The target is a Nif11 domain/cupin domain protein from Peptoniphilaceae.

Target sequence: MDKLYNIFKNIRFSSEDEIEEKIYEDDGIKVIRTMSLDQVTGFYDQDELEIVFLLKGKAQIEYEDGRRLDLGEGDSLVIRPHEIHRVSWQEEAVWLCIFRK

Starting nanobody, numbered sequentially along the chain: QVQLVESGGGLVQAGGSLRLSCAVSGRTVDIKGAGWFRQAPGKEREFVATISYLKPYKLYADSVKGRFTISRDTAKNMVFLQMNSLKIEDTALYYCAVALRGPGGPGSPAEFYDYWGQGTQVTVSS

The two are predicted to dock like this:
Amino acid sequence: MDKLYNIFKNIRFSSEDEIEEKIYEDDGIKVIRTMSLDQVTGFYDQDELEIVFLLKGKAQIEYEDGRRLDLGEGDSLVIRPHEIHRVSWQEEAVWLCIFRK
Amino acid sequence: QVQLVESGGGLVQAGGSLRLSCAVSGRTVDIKGAGWFRQAPGKEREFVATISYLKPYKLYADSVKGRFTISRDTAKNMVFLQMNSLKIEDTALYYCAVALRGPGGPGSPAEFYDYWGQGTQVTVSS
Repeated sequence: MDKLYNIFKNIRFSSEDEIEEKIYEDDGIKVIRTMSLDQVTGFYDQDELEIVFLLKGKAQIEYEDGRRLDLGEGDSLVIRPHEIHRVSWQEEAVWLCIFRK
Repeated sequence: QVQLVESGGGLVQAGGSLRLSCAVSGRTVDIKGAGWFRQAPGKEREFVATISYLKPYKLYADSVKGRFTISRDTAKNMVFLQMNSLKIEDTALYYCAVALRGPGGPGSPAEFYDYWGQGTQVTVSS
């Protein structure tokens, strides 16, 4: 990928799946844009620390214990390793997802 | 044009461990995730585990959570299932599968997976 990237350009959505693009990856970090129309996910487990930013749209994160967090534009969240979570609903969401390997 | 070959199955005593391997070959650049499914005689195929490729998310069936671990080796195009604390009810034919769609949906439906291996038998004895 070229050094200049604009996370707000070429936004697109699919009813069949979330659209994921890798912005950057090296041995320590992975950075991904996710564009989600309305998808509800399963409860995910992960080995990596994740920092997510919701840059456009609205979404809700649900934890395994039932706790729910509503996110609007500009909100960010740290998801720790093995913190089981899902997106319980979302509306035309643009995410920046950062994983520490 | 993707081929999957499972290995590592066999006979093991209850409480034991096995590691299943899935070698993925062919046109692998479009693969978005991989999963393991199993089918016992007379039962429908059931979801075991899945791993997303780009975002490294994992999902497990409740029946195997804490005992089984899915992983992959990106450089070798391998997918693994480490099975610990095996129970008699884990006896089944185990299938590896890969998806060309991202795993952003429910993660477990077999319909999301585009290519399947032929399976490797795991038999757990008392």

Every structure and binding outcome here comes from prediction, and nothing has been measured.

## Mutant 1: L54Q + Y57A

Both edits fall in CDR2 of the starting design, the first baseline. Leu54 rests against target Glu20, Lys22 and Ile32, and its backbone hydrogen bonds to target Lys30. Tyr57 lies against target Tyr44, Gln46, Glu50 and Phe99, with a hydrogen bond to Glu50.

Computed binding goes down sharply, and the mutant has no reliable placement on the target. Glutamine brings polarity to a partly hydrophobic contact, while alanine removes both ring and hydroxyl. Either could be responsible.

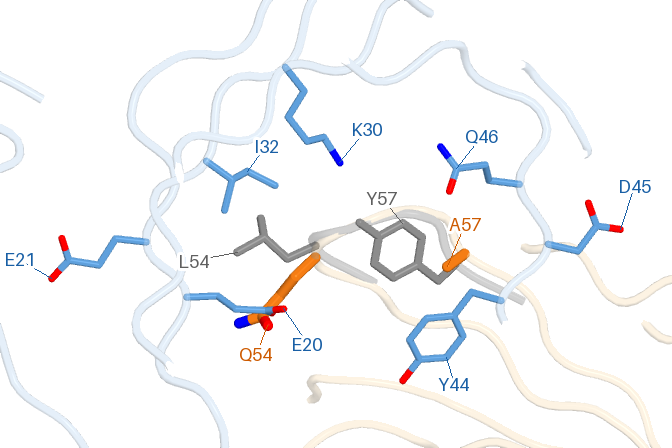
Y57A and L54Q overlaid on the earlier pose near target Glu20, Ile32 and Tyr44, with old side chains gray, new ones orange and target residues blue. These views use one predicted model apiece and draw its polar contacts as dashes; some don't hold up in repeat predictions, and the text doesn't count them.

## Mutant 2: L54F + R101Q

Phenylalanine replaces the leucine beside target Glu20, Lys22 and Ile32. In CDR3, glutamine replaces Arg101, which only grazes target Asp17.

This mutant is far inferior by the score, and its binding mode is uncertain. A rigid ring may fit poorly where leucine sits, although losing a positive charge near an acidic target loop could also matter.

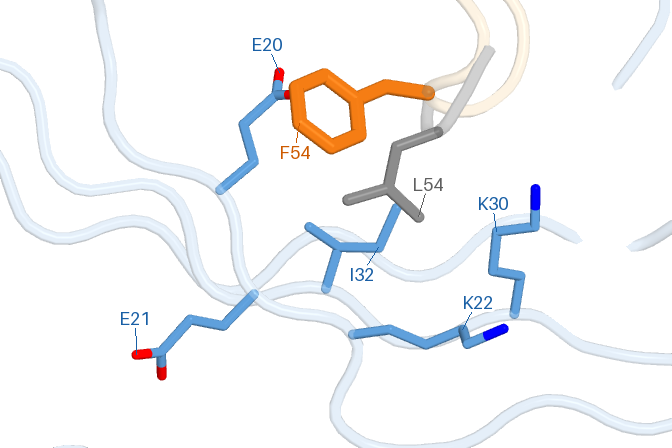
L54F laid onto the earlier pose, beside target Glu20, Lys22, Lys30 and Ile32.

## Mutant 3: K55Y + K58R + G105Q

In CDR2, Lys55 lies along target Glu20, Ile32 and Phe99, forming a salt bridge with Glu20 and a hydrogen bond to Thr34. Lys58 pairs its backbone with that of target Asp45 and its charge with Asp47. Gly105 in CDR3 brushes target Gly42 and Tyr44.

The modelled interface deteriorates badly, leaving no dependable pose. K55Y is a plausible cause, since tyrosine cannot supply the salt bridge, whereas arginine at 58 keeps its charge. The edits are not tested separately.

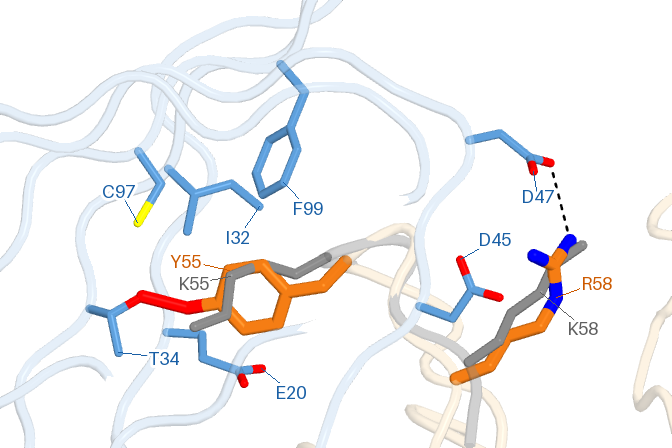
K55Y and K58R among target Glu20, Thr34, Asp45, Asp47 and Phe99.

## Mutant 4: P56V + Y57F + L59I

These edits all lie in CDR2. Pro56 sits against target Glu48 and Phe99, Tyr57 hydrogen bonds to target Glu50, and Leu59 makes slight contact with target Phe43 and Tyr44.

Conservative as the edits look, computed binding drops steeply and the nanobody cannot be placed with confidence. Phenylalanine lacks the hydroxyl that can bond to Glu50, and replacing proline may loosen the turn that presents this segment.

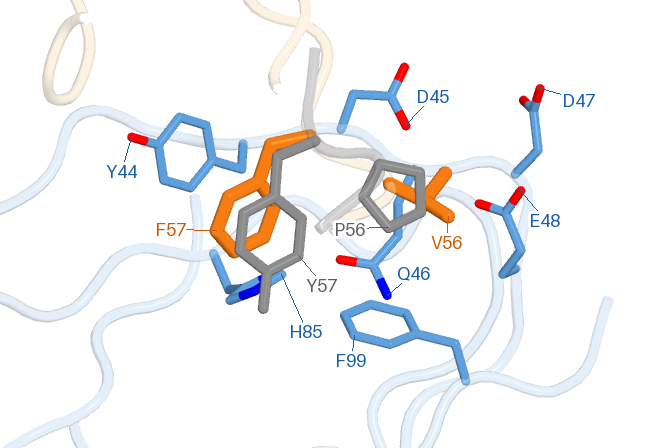
Y57F and P56V superimposed on the earlier pose, with target Tyr44, Gln46, Glu48 and Phe99.

## Mutant 5: G105T + P106K

Both positions are in CDR3, at the margin of the interface. Gly105 skims target Gly42 and Tyr44, and Pro106 skims Gly42.

The modelled interface improves, making this mutant the baseline. Thr105 meets target Glu18, Gln39 and Thr41, and its backbone hydrogen bonds to Asp17 and to the backbone of Gly42. Lys106 only grazes target Val40. Elsewhere, binder Tyr53 gains a backbone hydrogen bond to target Lys30, Lys55 reaches target Cys97 and Leu59 reaches target Gly42, while binder Gly102 loses its bond to Asp17.

Replacing a glycine and a proline probably lets the loop settle differently. Threonine makes the visible contacts, but lysine's charge may also suit this acidic surface.

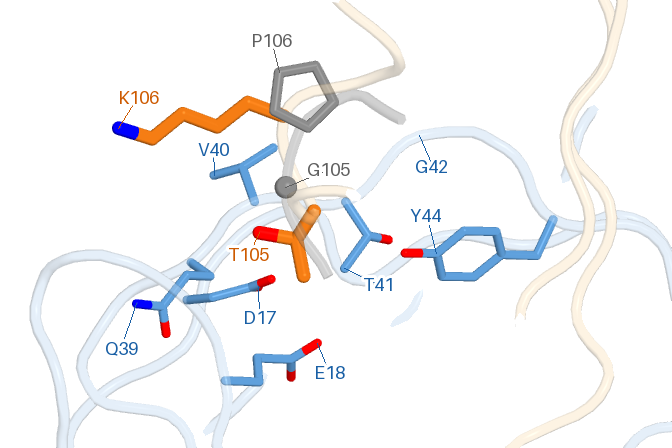
G105T and P106K beside target Asp17, Glu18, Gln39, Thr41 and Gly42.

## Mutant 6: Y57L + P103I

Leucine replaces the tyrosine that lies among target Tyr44, Gln46, Glu50 and Phe99. Isoleucine replaces Pro103, a CDR3 residue in marginal contact with target Asp17.

By the score the result is much inferior to the baseline, and no convincing pose emerges. Leucine offers neither a flat ring nor a hydrogen bond donor, so hydrophobicity alone may be insufficient at 57. P103I could contribute too.

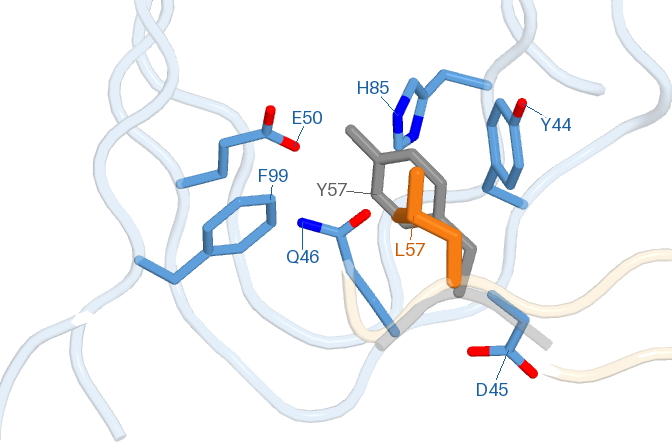
Y57L with target Tyr44, Gln46, Glu50, His85 and Phe99.

## Mutant 7: G102T + P103A

Gly102 and Pro103 are CDR3 neighbours, each just within reach of target Asp17.

Computed binding goes up, and both edits join the baseline. Thr102 hydrogen bonds to Asp17 through side chain and backbone, and Ala103 does so through its backbone. Proline has no amide hydrogen, so replacing it frees a donor for the carboxylate, a likely part of the gain. In exchange, binder Thr105 loses its contact with target Glu18 and its bond to Gly42, and binder Tyr53 loses its bond to target Lys30.

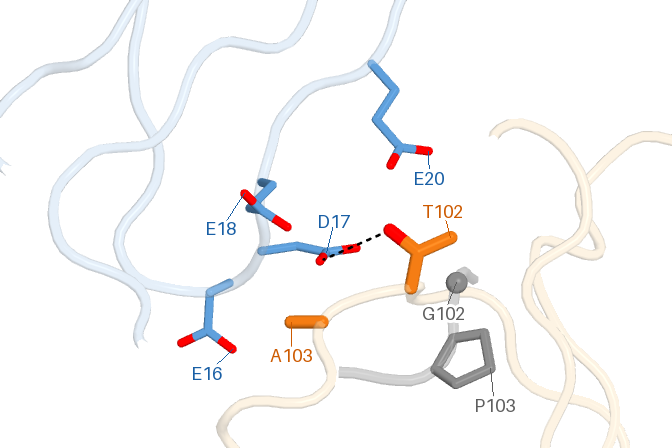
G102T and P103A next to target Glu16, Asp17, Glu18 and Glu20.

## Mutant 8: K55R + T102G + T105K

Lys55 spans target Glu20, Ile32, Thr34, Cys97 and Phe99, with its salt bridge and hydrogen bond intact. Thr102 bonds to target Asp17, while Thr105 has no persistent contact in this baseline.

The mutant is inferior by the score. Arg55 forms salt bridges with target Glu18 and Glu20 but gives up the Thr34 hydrogen bond and the Cys97 contact. Gly102 keeps a backbone bond to Asp17, Ala103 loses its own, and Lys105 merely brushes target Gln39. Arginine's broad head may fit less well than lysine's compact tip, though the weaker hold on Asp17 is another possible explanation.

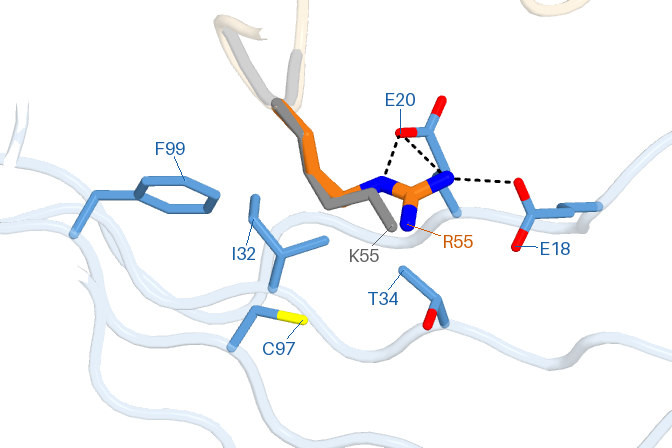
K55R among target Glu18, Glu20, Thr34, Cys97 and Phe99.

## Mutant 9: K55R + Y57F + A103Q

The edits replace the lysine bonded to target Glu20 and Thr34, the tyrosine bonded to target Glu50, and the alanine whose backbone bonds to target Asp17.

Computed binding goes far down, with no trustworthy arrangement of the complex. Altering adjacent polar anchors in CDR2 together may be more than the interface tolerates, and the effect of glutamine at 103 is unresolved.

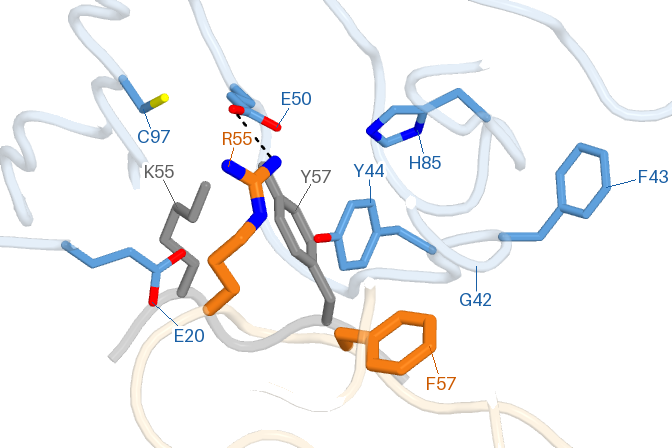
K55R and Y57F with target Glu20, Tyr44, Glu50 and Cys97.

## Mutant 10: Y53M + Y57F

Tyr53 in CDR2 makes only glancing contact with target Lys30. Tyr57 has its ring against target Tyr44, Gln46 and Phe99 and its hydroxyl at Glu50.

A large deterioration of the modelled interface follows. Phe57 keeps the ring contacts but loses Glu50, and Met53 makes no lasting contact. Binder Lys55, Lys58 and Leu59 lose packing against target Cys97, Asp45 and Gly42, respectively, and framework Arg72 comes close to the like charge of target Lys30. The missing hydroxyl probably matters, although Tyr53 may also support the loop.

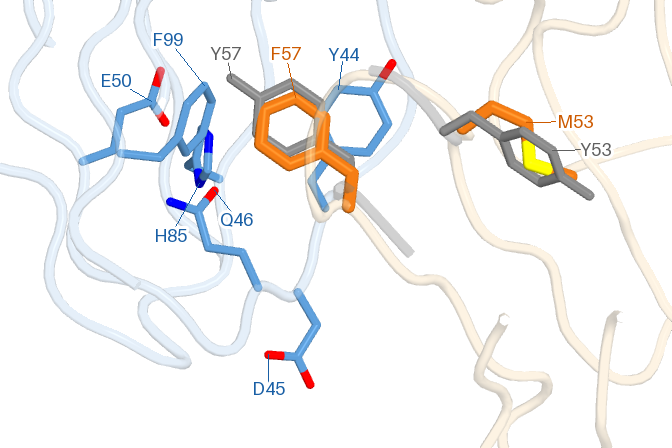
Y57F and Y53M, shown with target Tyr44, Gln46, Glu50 and Phe99.

## Mutant 11: K32H + L54Y

Binder Lys32, in CDR1, lightly touches target Asp17. Leu54 lies against target Glu20, Lys22 and Ile32, with its backbone bonded to Lys30.

The score rates this mutant far inferior. Tyr54 retains leucine's contacts and adds target Glu21, His32 grazes target Glu20, and Tyr53 regains its backbone bond to Lys30. However, Thr102 loses its side-chain bond to Asp17, and Lys58 its packing against target Asp45. These modest shifts do not explain so large a drop. Ring bulk at 54 or lost charge at 32 may be involved.

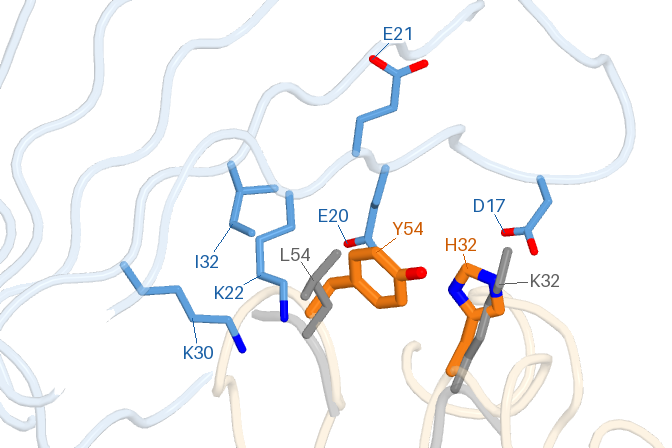
L54Y and K32H near target Asp17, Glu20, Glu21, Lys22 and Ile32.

## Mutant 12: Y57D + L59V

Aspartate replaces the tyrosine that bonds to target Glu50. Valine shortens Leu59, which in this baseline lies along target Gly42, Phe43 and Tyr44.

The modelled interface deteriorates severely, and the pose becomes unreliable. Aspartate removes the ring and would bring negative charge toward an already acidic patch. Valine may also fall short of the surface that leucine covers.

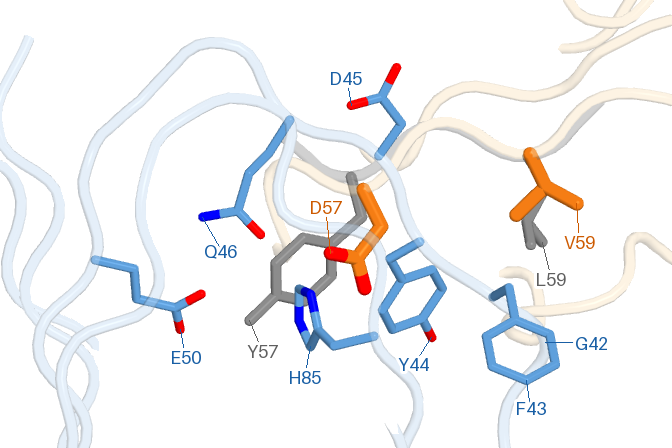
Y57D and L59V placed on the earlier pose, near target Gly42, Phe43, Tyr44 and Glu50.

## Mutant 13: Y57F + K58R + K106R

Tyr57 donates its hydrogen bond to target Glu50. Lys58 lies against target Asp45, pairs with its backbone and forms a salt bridge with Asp47. Lys106 has no stable partner on the target.

Computed binding falls a long way. Arg58 preserves the backbone pairing and salt bridge, though not the packing, and Arg106 remains unengaged. Phe57 again keeps its ring contacts and loses Glu50. Binder Lys55 loses target Cys97, and Leu59 loses target Gly42 and Phe43. The resemblance to mutant 10, with different companion edits, strengthens the inference that the hydroxyl helps seat CDR2.

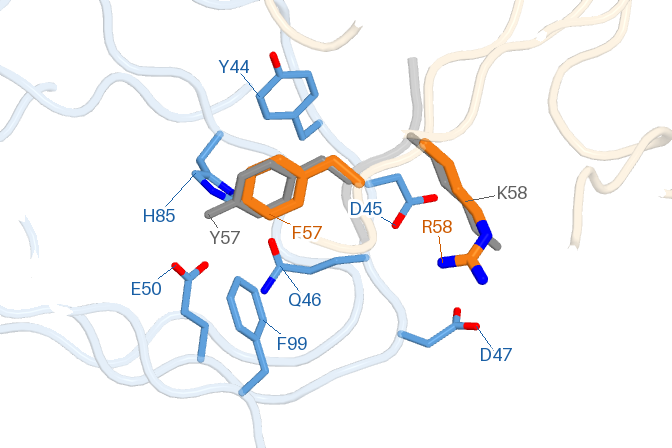
Y57F and K58R beside target Tyr44, Asp45, Asp47, Glu50 and Phe99.

## Mutant 14: K32M + P56L + Y57V

Binder Lys32 sits at the fringe of target Asp17. Pro56 and Tyr57 both touch target Phe99, with the proline also meeting Glu48 and the tyrosine meeting Tyr44, Gln46 and Glu50.

The mutant is markedly inferior by the score and has no well-defined position on the target. Together the edits remove a positive charge, a backbone constraint and a hydrogen-bonding ring, which aliphatic side chains apparently cannot make up for.

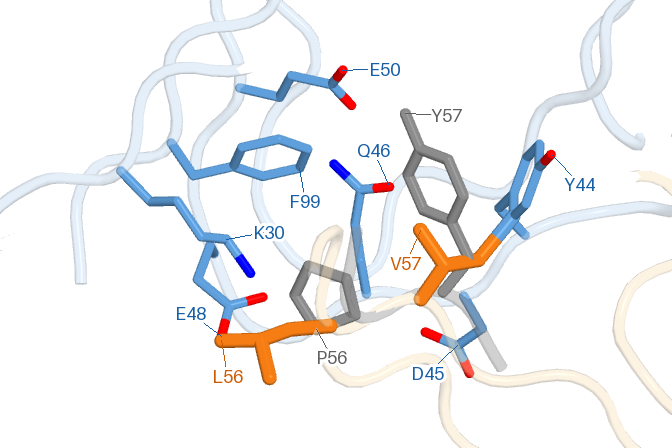
Y57V and P56L with target Tyr44, Gln46, Glu48, Glu50 and Phe99.

## Mutant 15: L54Y + Y57T

Tyrosine replaces the leucine next to target Glu20, Lys22 and Ile32, and threonine replaces the tyrosine that reaches target Glu50.

Computed binding goes down heavily, and the prediction settles on no credible pose. Threonine has a hydroxyl, but it is probably too short to reach Glu50 or cover Phe99. L54Y also appears in mutant 11 and may share responsibility.

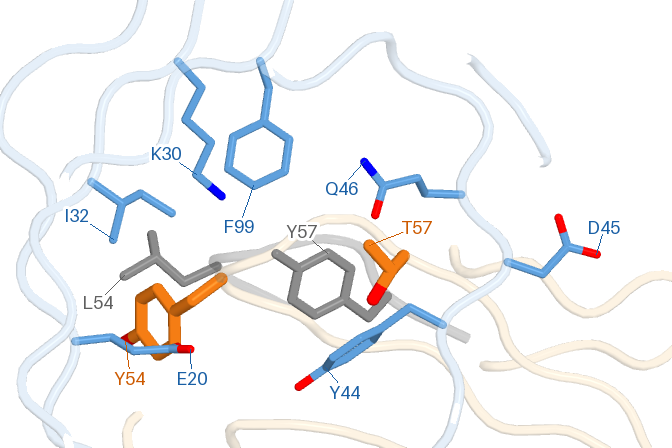
Y57T and L54Y near target Glu20, Ile32, Tyr44, Gln46 and Phe99.

## Mutant 16: T102G + P109S + F112Y

All these edits are in CDR3. Thr102 hydrogen bonds to target Asp17 through backbone and side chain, while neither Pro109 nor Phe112 contacts the target consistently.

The modelled interface improves, and the mutant becomes the baseline. Gly102 and Tyr112 only brush Asp17, and Ser109 makes no lasting contact. Ala103 now nestles against target Glu18 and Glu20, and Tyr53 recovers its backbone bond to target Lys30. Binder Leu59 loses target Tyr44, and framework Lys65 loses a salt bridge to target Glu64.

The edited residues' own contacts do not explain the gain, which may come from a change in loop shape. Threonine at 102 is evidently dispensable in this setting.

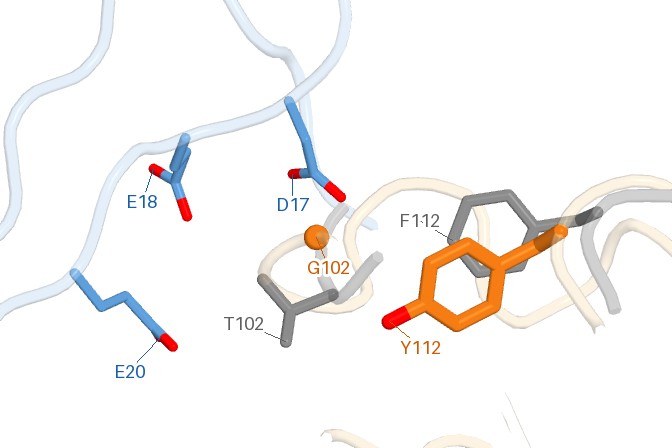
T102G and F112Y beside target Asp17, Glu18 and Glu20.

## What the target favors

Mutant 16 is the best design overall, far superior to the start by the score and with a confidently predicted interface. It carries P103A + G105T + P106K + P109S + F112Y, with position 102 back to glycine.

Final sequence: QVQLVESGGGLVQAGGSLRLSCAVSGRTVDIKGAGWFRQAPGKEREFVATISYLKPYKLYADSVKGRFTISRDTAKNMVFLQMNSLKIEDTALYYCAVALRGAGTKGSSAEYYDYWGQGTQVTVSS

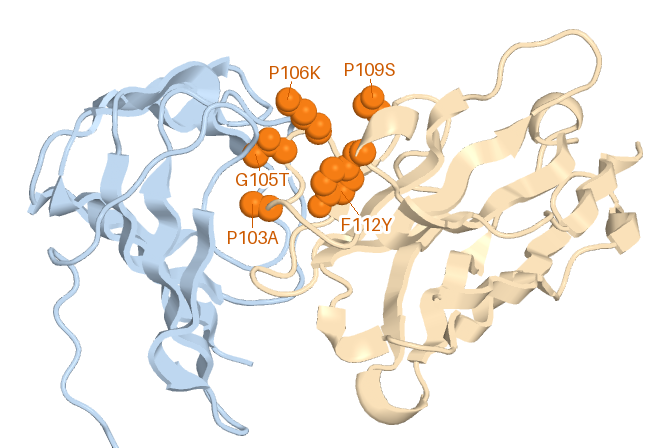
The final complex, with the target pale blue, the binder pale orange and the side chains that differ from the start as orange spheres.

The predictions favor keeping CDR2 intact as the core of the interface. Binder position 57 appears to need tyrosine, with its ring against target Tyr44, Gln46 and Phe99 and its hydroxyl at Glu50. Position 55 suits lysine, whose chain crosses target Ile32, Cys97 and Phe99 and whose tip reaches Glu18, Glu20 and Thr34. Around them, the favored residues are Leu54 against target Ile32, Pro56 against target Glu48 and Phe99, Lys58 at target Asp45 and Asp47, and Leu59 along target Gly42 and Phe43. Every mutant that alters CDR2 lowers computed binding, though each carries several edits, so individual preferences remain inferences.

The predicted gains come from CDR3, where the target's acidic loop favors hydrogen bond donors and mostly small side chains. In the final model, the backbones of Ala103, Gly104 and Thr105 all bond to target Asp17, as does the Thr105 hydroxyl, and Lys106 bonds to the backbone of target Glu16. Each improving mutant removes a proline from CDR3.

The predictions argue against losing the ring or hydroxyl at 57, placing an acid there, putting an aromatic or glutamine at 54, or treating arginine as equivalent to lysine at 55 or 58. They favor holding CDR2 fixed while varying CDR3 around target Asp17.